The target is an mCpol domain-containing protein from Actinomadura, possibly just one domain of it, and the binder is a nanobody (VHH).

Target sequence: MMYAHFDGDDIGPKLELMLLDDDDDSARSYSHSISQALAWVREYMTNKGATVVVAGGDDLVARWPSNFVTIDDIEYMRSGFFETCGRTLSVGVGSRASEAASNLRRAKLQGKNQIVSAVVSFNQG

Starting nanobody: EVQLLESGGGLVQAGDSLRLSCAASGRTSSNFAMGWFRQAPGKEREFVAAINLISGKTYYADSVKGRFTISRDNAKNTVYLQMNSLKPEDTAIYYCAALRVTGVGGGVSSWRVDYWGQGTQVTVSS

Modelled complex:
């Protein structure tokens, strides 16, 4: 069983700045585009046979049996997220939800806009 | 396992309008975008227009901007290309394509075609 935690990068700070600038039309459009992008990611994951565990406003946790979702699938979802809403998506992948969350934290600390996976980083001594 | 079926091609005179349709069938839920390419005799296949099926954002080649409009009907899994003010240089086989976005921030020119339609001929006479 594999898990992924997807999280939009800097979603909140960008929205906050638009509202501080009294640009509520842009804030509305931006918020909608984030929702559209995440909805597409959820649908894509479900169609690959994954189970959505958590669906948040700017994040998503999903699980799947091995080999149902590949790294190429995750890169595709990251590209589509960016093209739809203009923000990047960081992803942590692991064999448990806690490992996916820890790998997502590492992705965020390493500069965002990336996938961190147990498959990529395991065996480092 | 996505099939794309174009229709609406034909022979028209310069200045006329024509509307192409592309119906998608099969496993379409993974499709991010659809679009149109064209190939004139002796030339390479070139991008014409695309639409992001999620947001509805549209993209056009400079040569058709302002004359062609791409649109979608997601309930029918169909995209349309309305071609106005047709010119002889628009003569080509028009191919529908299912497009896979690639690269973060790469733009439409970096996208790959997952599936092609069979093509429909558009001929614009002087």

The site is a helical surface of the target, with Gln36, Trp40, Tyr44 and Asn47 along one stretch and Tyr76, Ser79, Gly80, Glu83 and Thr84 along another. Numbering runs sequentially along each chain, without an antibody scheme. All structures and outcomes here are computed predictions, untested by experiment. Each variant is built on the current lead, initially the starting nanobody, and compared with it.

## Variant 1

Binder Phe32, in CDR1, rests against target Trp40, Tyr76, Gly80 and Glu83, while binder Trp111, in CDR3, leans on Glu83. Is it true that F32L with W111F would leave binding unaffected?

Prediction: No, binding would drop sharply. Leu32 keeps most of the packing, but Phe111 only grazes target Glu83, and binder Val101 loses target Tyr76. The smaller side chains may fill this interface too loosely.

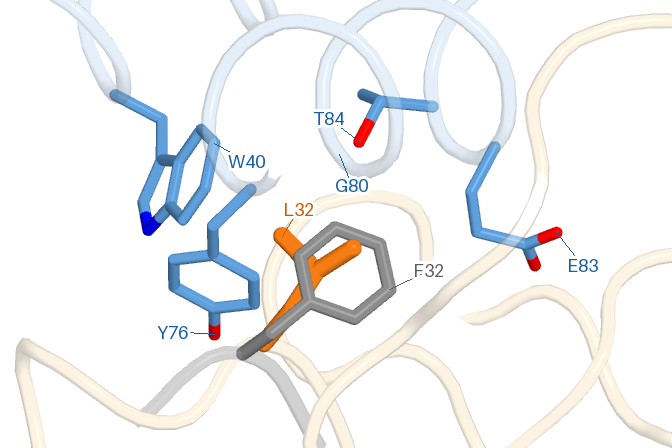
F32L beside target Trp40, Tyr76, Gly80 and Glu83, with the old side chain gray, the new one orange and target residues blue. Throughout, dashed lines are the polar contacts of just the one model drawn; the text goes by what most predictions agree on, which may be fewer bonds.

## Variant 2

Binder Ile54, in CDR2, contacts target Gln36, Trp40 and Thr84. In CDR3, Arg100 and Val101 touch target Tyr76, with Val101 also reaching Ser79 and Glu83. Would you keep or drop a variant with I54W, R100G and V101P?

Prediction: Keep it; modelled binding improves, and it becomes the current lead. Trp54 spans target Gln36, Ala39, Trp40 and Glu43, Pro101 sits on Tyr76, Ser79 and Gly80, and Gly100 makes little contact. A broad indole ring and a loop-stiffening proline may outweigh the hydrogen bonds lost to target Gln36, Asn47 and Glu83.

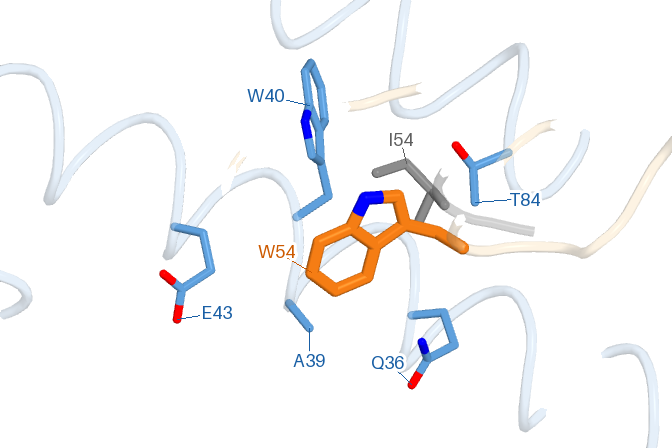
I54W beside target Gln36, Ala39, Trp40 and Glu43.

## Variant 3

Binder Ser29 brushes target Glu43 and Asn47, and binder Trp54 covers the patch around Ala39. Is there any binding benefit from S29H with W54Q?

Prediction: None. The pair is a large liability in the model, leaving no reliable bound structure. Flexible, polar glutamine may be a poor substitute for a flat ring, though His29 could contribute.

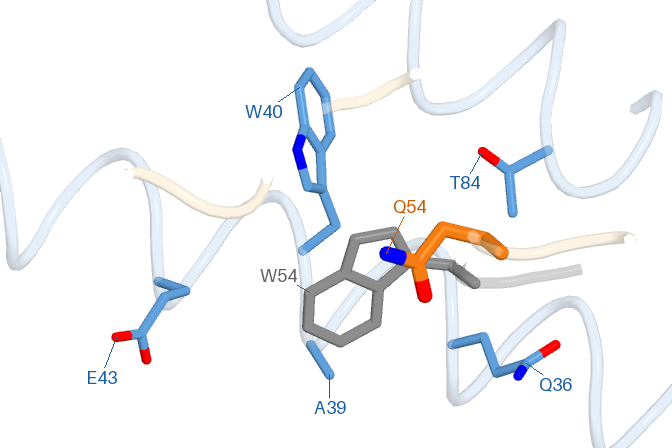
W54Q among target Gln36, Ala39, Trp40 and Glu43.

## Variant 4

Binder Phe32 lies on target Trp40 and Gly80, Pro101 on target Tyr76, Ser79 and Gly80, and Trp111 on target Glu83. Would F32L, P101D and W111L leave binding unchanged?

Prediction: No, expected binding falls steeply, and the nanobody's placement becomes uncertain. Aspartate may bring an unpaired charge into a snug spot just as two aromatic rings are removed.

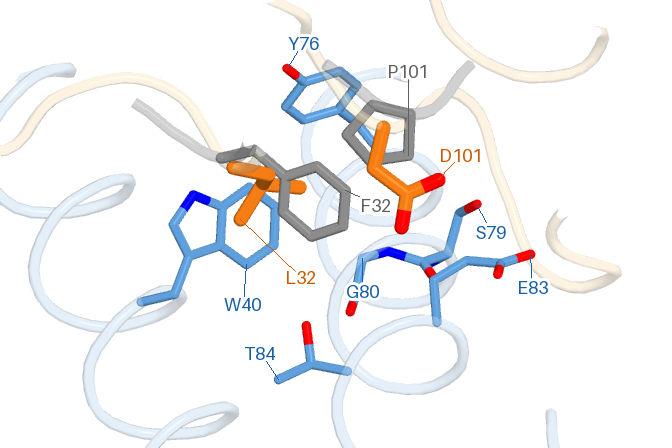
P101D and F32L, overlaid on the earlier pose, near target Trp40, Tyr76, Ser79 and Gly80.

## Variant 5

In the binder's CDR3, Trp111 meets target Glu83 and Arg112 lies against target Tyr76. Would you keep W111H with R112L?

Prediction: Drop it; computed binding suffers badly, and no dependable complex emerges. Histidine offers less surface than tryptophan, and leucine lacks arginine's reach, so both contacts may weaken.

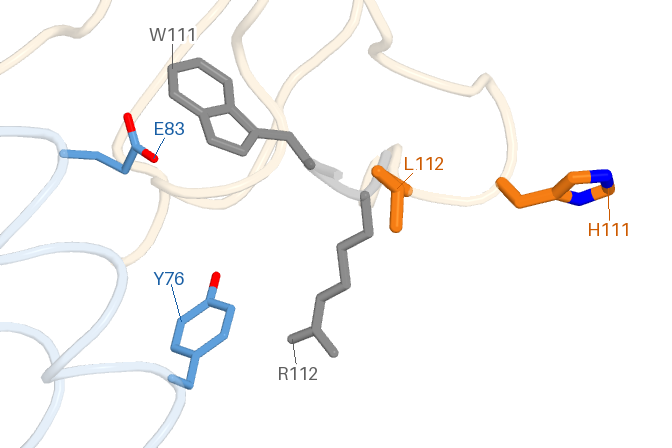
R112L and W111H, overlaid on the earlier pose, near target Tyr76 and Glu83.

## Variant 6

Binder Phe32 presses on target Trp40 and Gly80. Binder Ser29 only skims target Glu43 and Asn47, as Gly107 does Glu83. Is anything gained from S29T, F32S and G107L?

Prediction: Nothing. Predicted binding is far weaker, with no clear binding position. Small, polar serine plausibly leaves target Trp40 uncovered, although the other edits may share the blame.

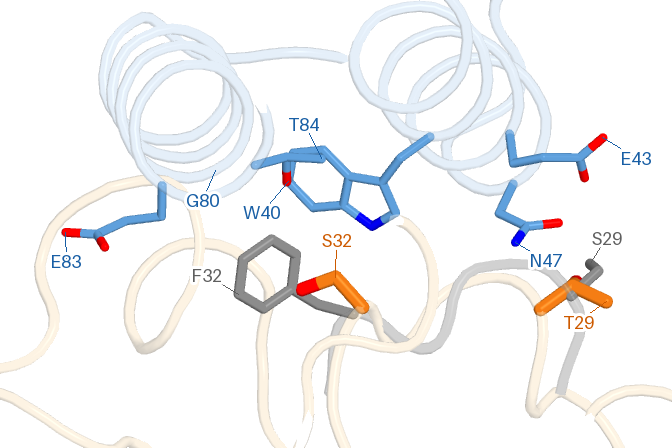
F32S and S29T, overlaid on the earlier pose, near target Trp40, Glu43, Asn47 and Gly80.

## Variant 7

Binder Gly106 has no steady partner, while Phe32 covers target Trp40 and Gly80. Is binding indifferent to F32E with G106L?

Prediction: No, modelled binding drops greatly, and the interface cannot be placed with confidence. A likely cost is burying a carboxylate close to the target's own acidic Glu83.

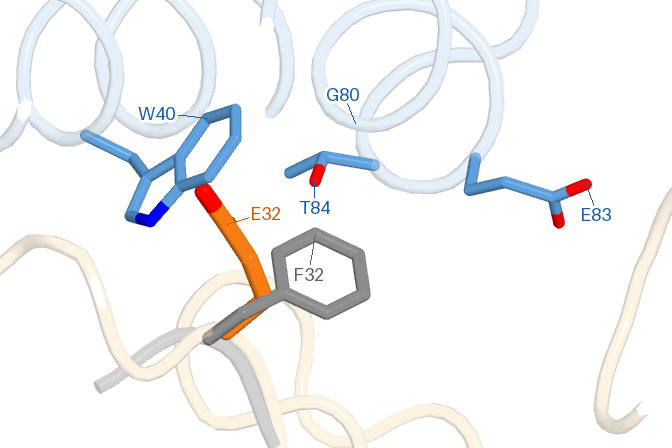
F32E, overlaid on the earlier pose, near target Trp40, Gly80 and Glu83.

## Variant 8

Binder Phe32 and Pro101 both touch target Gly80, the former also Trp40 and the latter Tyr76 and Ser79. Should F32L with P101S be kept or dropped?

Prediction: Drop it; expected binding is much worse, without a trustworthy bound arrangement. Serine lacks proline's nonpolar ring and backbone restraint, which may loosen CDR3, but its effect is not separated from that of Leu32.

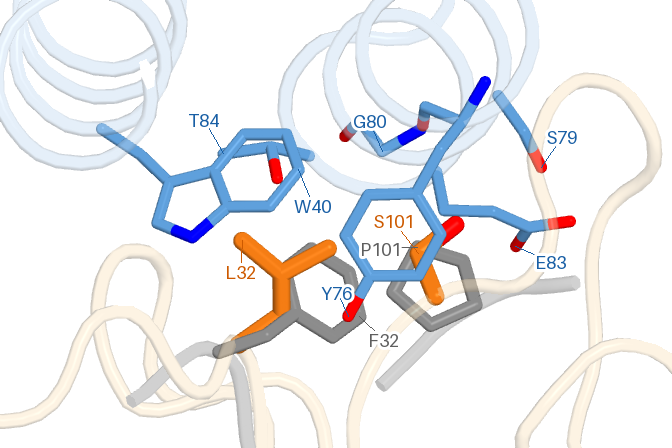
F32L and P101S, overlaid on the earlier pose, near target Trp40, Tyr76, Ser79 and Gly80.

## Variant 9

Binder Trp54 lies across target Gln36, Ala39, Trp40 and Glu43, and Pro101 across target Tyr76, Ser79 and Gly80. Any benefit from W54H with P101V?

Prediction: None. This is a severe predicted liability, and no convincing complex forms. Valine is tolerated in the starting design, so the trouble may be histidine's smaller ring, or valine's new setting beside Gly100.

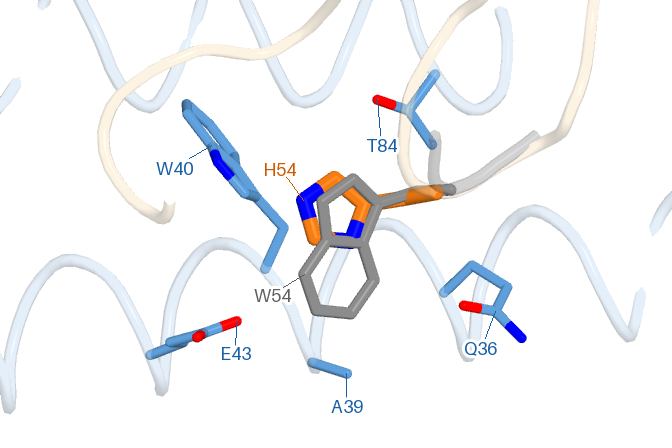
W54H beside target Gln36, Ala39, Trp40 and Glu43.

## Variant 10

In the current lead, Phe32 contacts target Trp40 and Gly80, and Trp111 contacts target Glu83. Is it true that F32L with W111F would make no difference here?

Prediction: No, binding would rise, and this becomes the current lead. Leu32 reaches target Trp40, Gly80 and Glu83, while Phe111 stays against Glu83. Hydrogen bonds return from binder Ser29 to target Asn47 and from binder Tyr59 to target Glu83. The same edits are costly in variant 1, so the changes at 54, 100 and 101 presumably seat the loops in a way that suits smaller side chains.

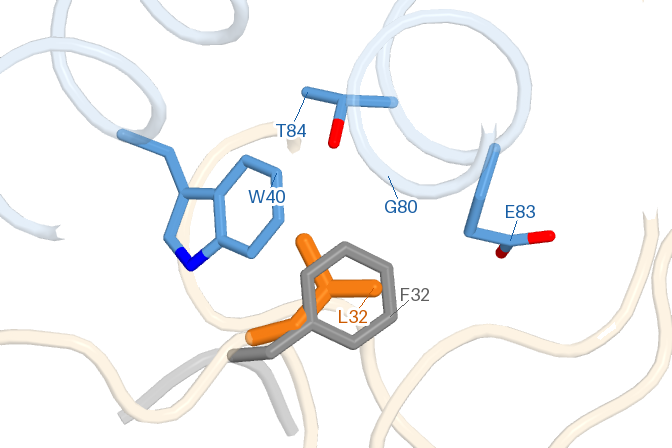
F32L beside target Trp40, Gly80, Glu83 and Thr84.

## Variant 11

Binder Gly106 and Gly107 lightly brush target Phe82, and Gly106 also target Thr88 and Asn113. Would you keep G106P with G107R?

Prediction: Either way; computed binding hardly shifts, and the current lead stays. Neither new residue holds a lasting contact, suggesting that this part of CDR3 contributes little directly.

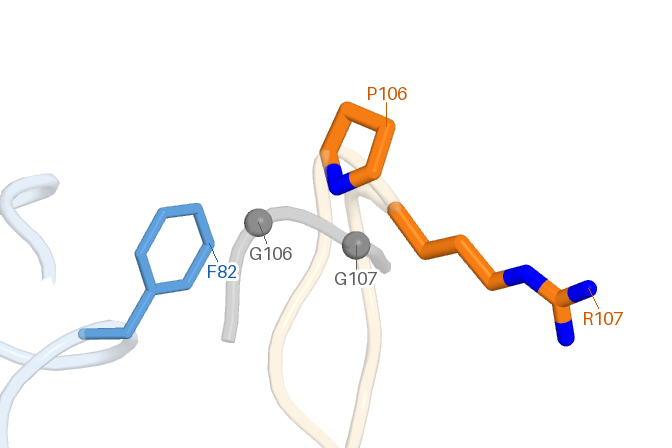
G106P and G107R near target Phe82, with the old binder overlaid on the new pose.

## Variant 12

Binder Ser30 touches target Tyr44 and hydrogen-bonds to Asn47, with a backbone bond to Trp40. Binder Gly103 makes a backbone hydrogen bond to target Ser79, and Asp114 bonds to target Tyr76. Any benefit from S30I, G103S and D114L?

Prediction: Yes, a predicted benefit, making this the current lead. Ile30 retains the backbone bond and nestles against target Tyr44 and Asn47, while Ser103 and Leu114 scarcely reach the target. Added nonpolar packing at 30 may outweigh the lost hydrogen bonds, though no edit is tested alone.

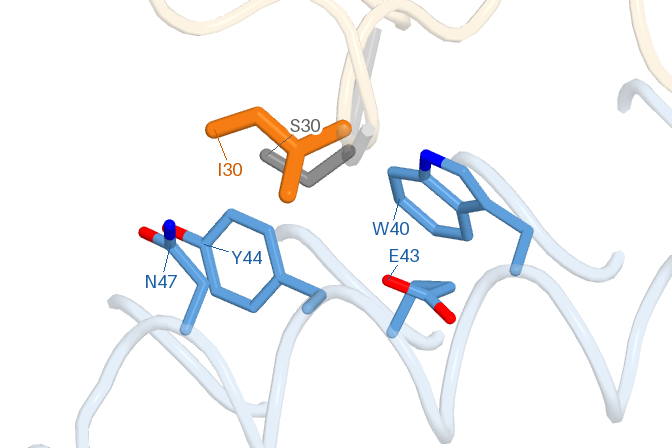
S30I beside target Trp40, Glu43, Tyr44 and Asn47.

## Variant 13

Binder Ser29 grazes target Glu43, Trp54 covers the patch around target Ala39, and Tyr59 hydrogen-bonds to target Glu83. Would S29Y, W54F and Y59K leave binding as it is?

Prediction: No, modelled binding drops heavily. Phe54 keeps the same partners and Tyr29 reaches target Tyr44, Asn47 and Lys48, but Lys59 finds no steady contact. Tyr29 may displace CDR1: binder Ile30 loses its bond to target Trp40 and its packing on Asn47, and binder Arg27 approaches the like charge of target Lys48.

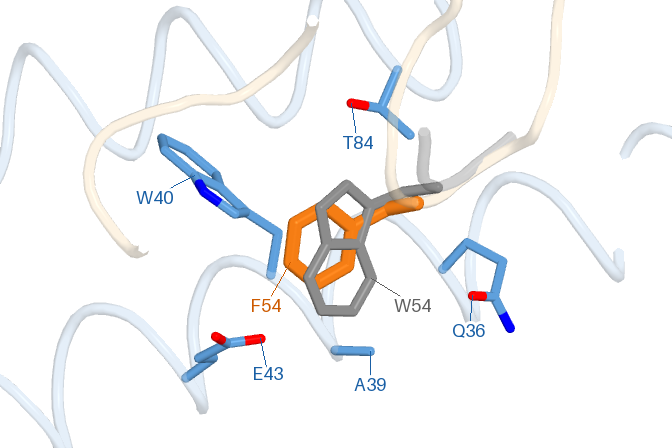
W54F beside target Gln36, Ala39, Trp40 and Glu43.

## Variant 14

Binder Leu32 fits against target Trp40, Gly80 and Glu83, and Gly106 just reaches target Phe82. Would you keep or drop L32Y with G106P?

Prediction: Drop it; expected binding suffers greatly. Tyr32 adds hydrogen bonds to target Gly80, Glu83 and Thr84, and Pro106 rests on target Phe82. Meanwhile binder Ile30 loses its bond to target Trp40, and Asn52 its packing on target Thr84. These contacts do not readily explain so large a loss.

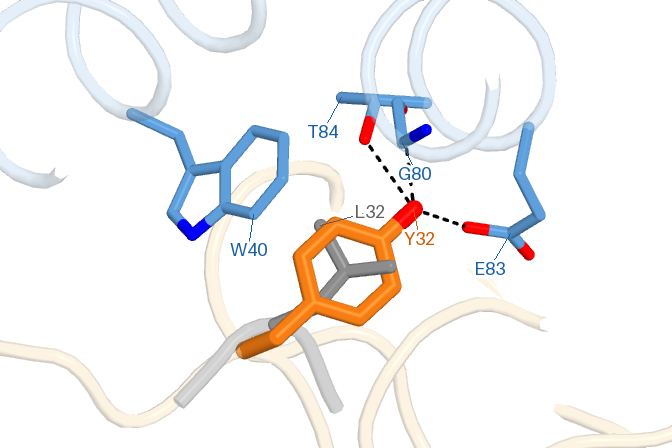
L32Y beside target Trp40, Gly80, Glu83 and Thr84.

## Variant 15

Binder Arg27 touches and hydrogen-bonds to target Asn47, Pro101 sits on target Tyr76, Ser79 and Gly80, and binder Gly107 has no regular partner. Does binding gain from R27L, P101H and G107R?

Prediction: No. They are a major computed liability, leaving the bound position unclear. G107R is tolerated alongside G106P in variant 11, so suspicion falls on a bulky histidine at 101 or the loss of Arg27's hydrogen bond.

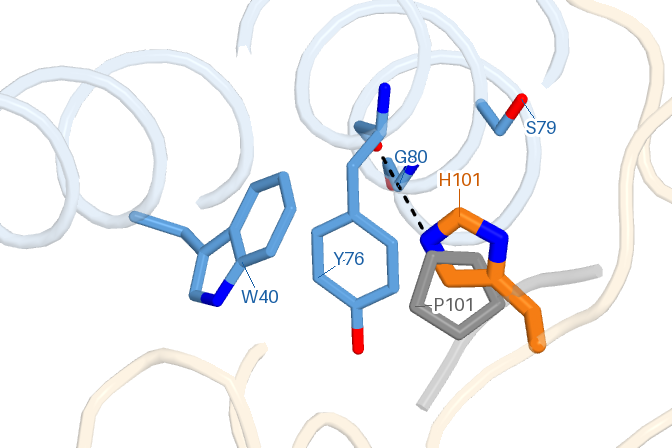
P101H beside target Trp40, Tyr76, Ser79 and Gly80.

## The final design

Variant 12 is best overall, with a confidently modelled interface and far better predicted binding than the start. It carries S30I, F32L, I54W, R100G, V101P, G103S, W111F and D114L.

Final sequence: EVQLLESGGGLVQAGDSLRLSCAASGRTSINLAMGWFRQAPGKEREFVAAINLWSGKTYYADSVKGRFTISRDNAKNTVYLQMNSLKPEDTAIYYCAALGPTSVGGGVSSFRVLYWGQGTQVTVSS

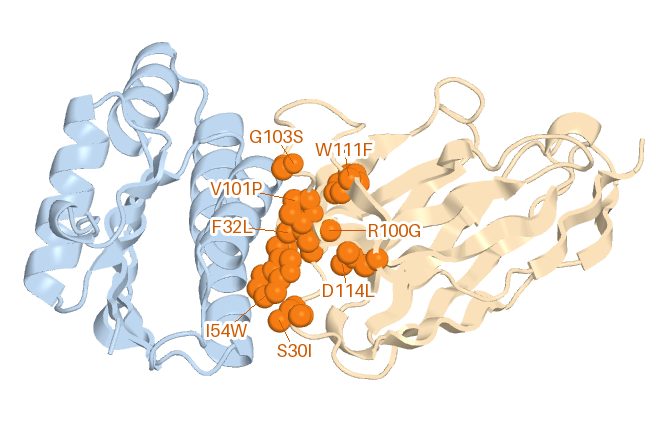
The final complex, target pale blue and binder pale orange, with side chains that differ from the start as orange spheres.

## What does this target want from a binder?

The predictions favor close, largely nonpolar packing across the helices, though grouped edits make each preference an inference. On the binder, that means isoleucine at 30 against target Tyr44, leucine or phenylalanine at 32 over Trp40 and Gly80, a broad tryptophan at 54 around Ala39, proline at 101 against Tyr76 and Ser79, and a hydrophobic aromatic ring at 111 on Glu83. Binder Arg27, Asn52, Tyr59 and Ser110 add hydrogen bonds to target Asn47, Thr84 and Glu83, and binder Arg112 rests on target Tyr76.

The predictions disfavor variants with polar or charged groups at binder position 32, smaller replacements for Trp54, or any tested replacement for Pro101. Extra hydrogen bonds do not guarantee improvement, and context matters: Leu32 with Phe111 is favored only once Trp54, Gly100 and Pro101 are in place.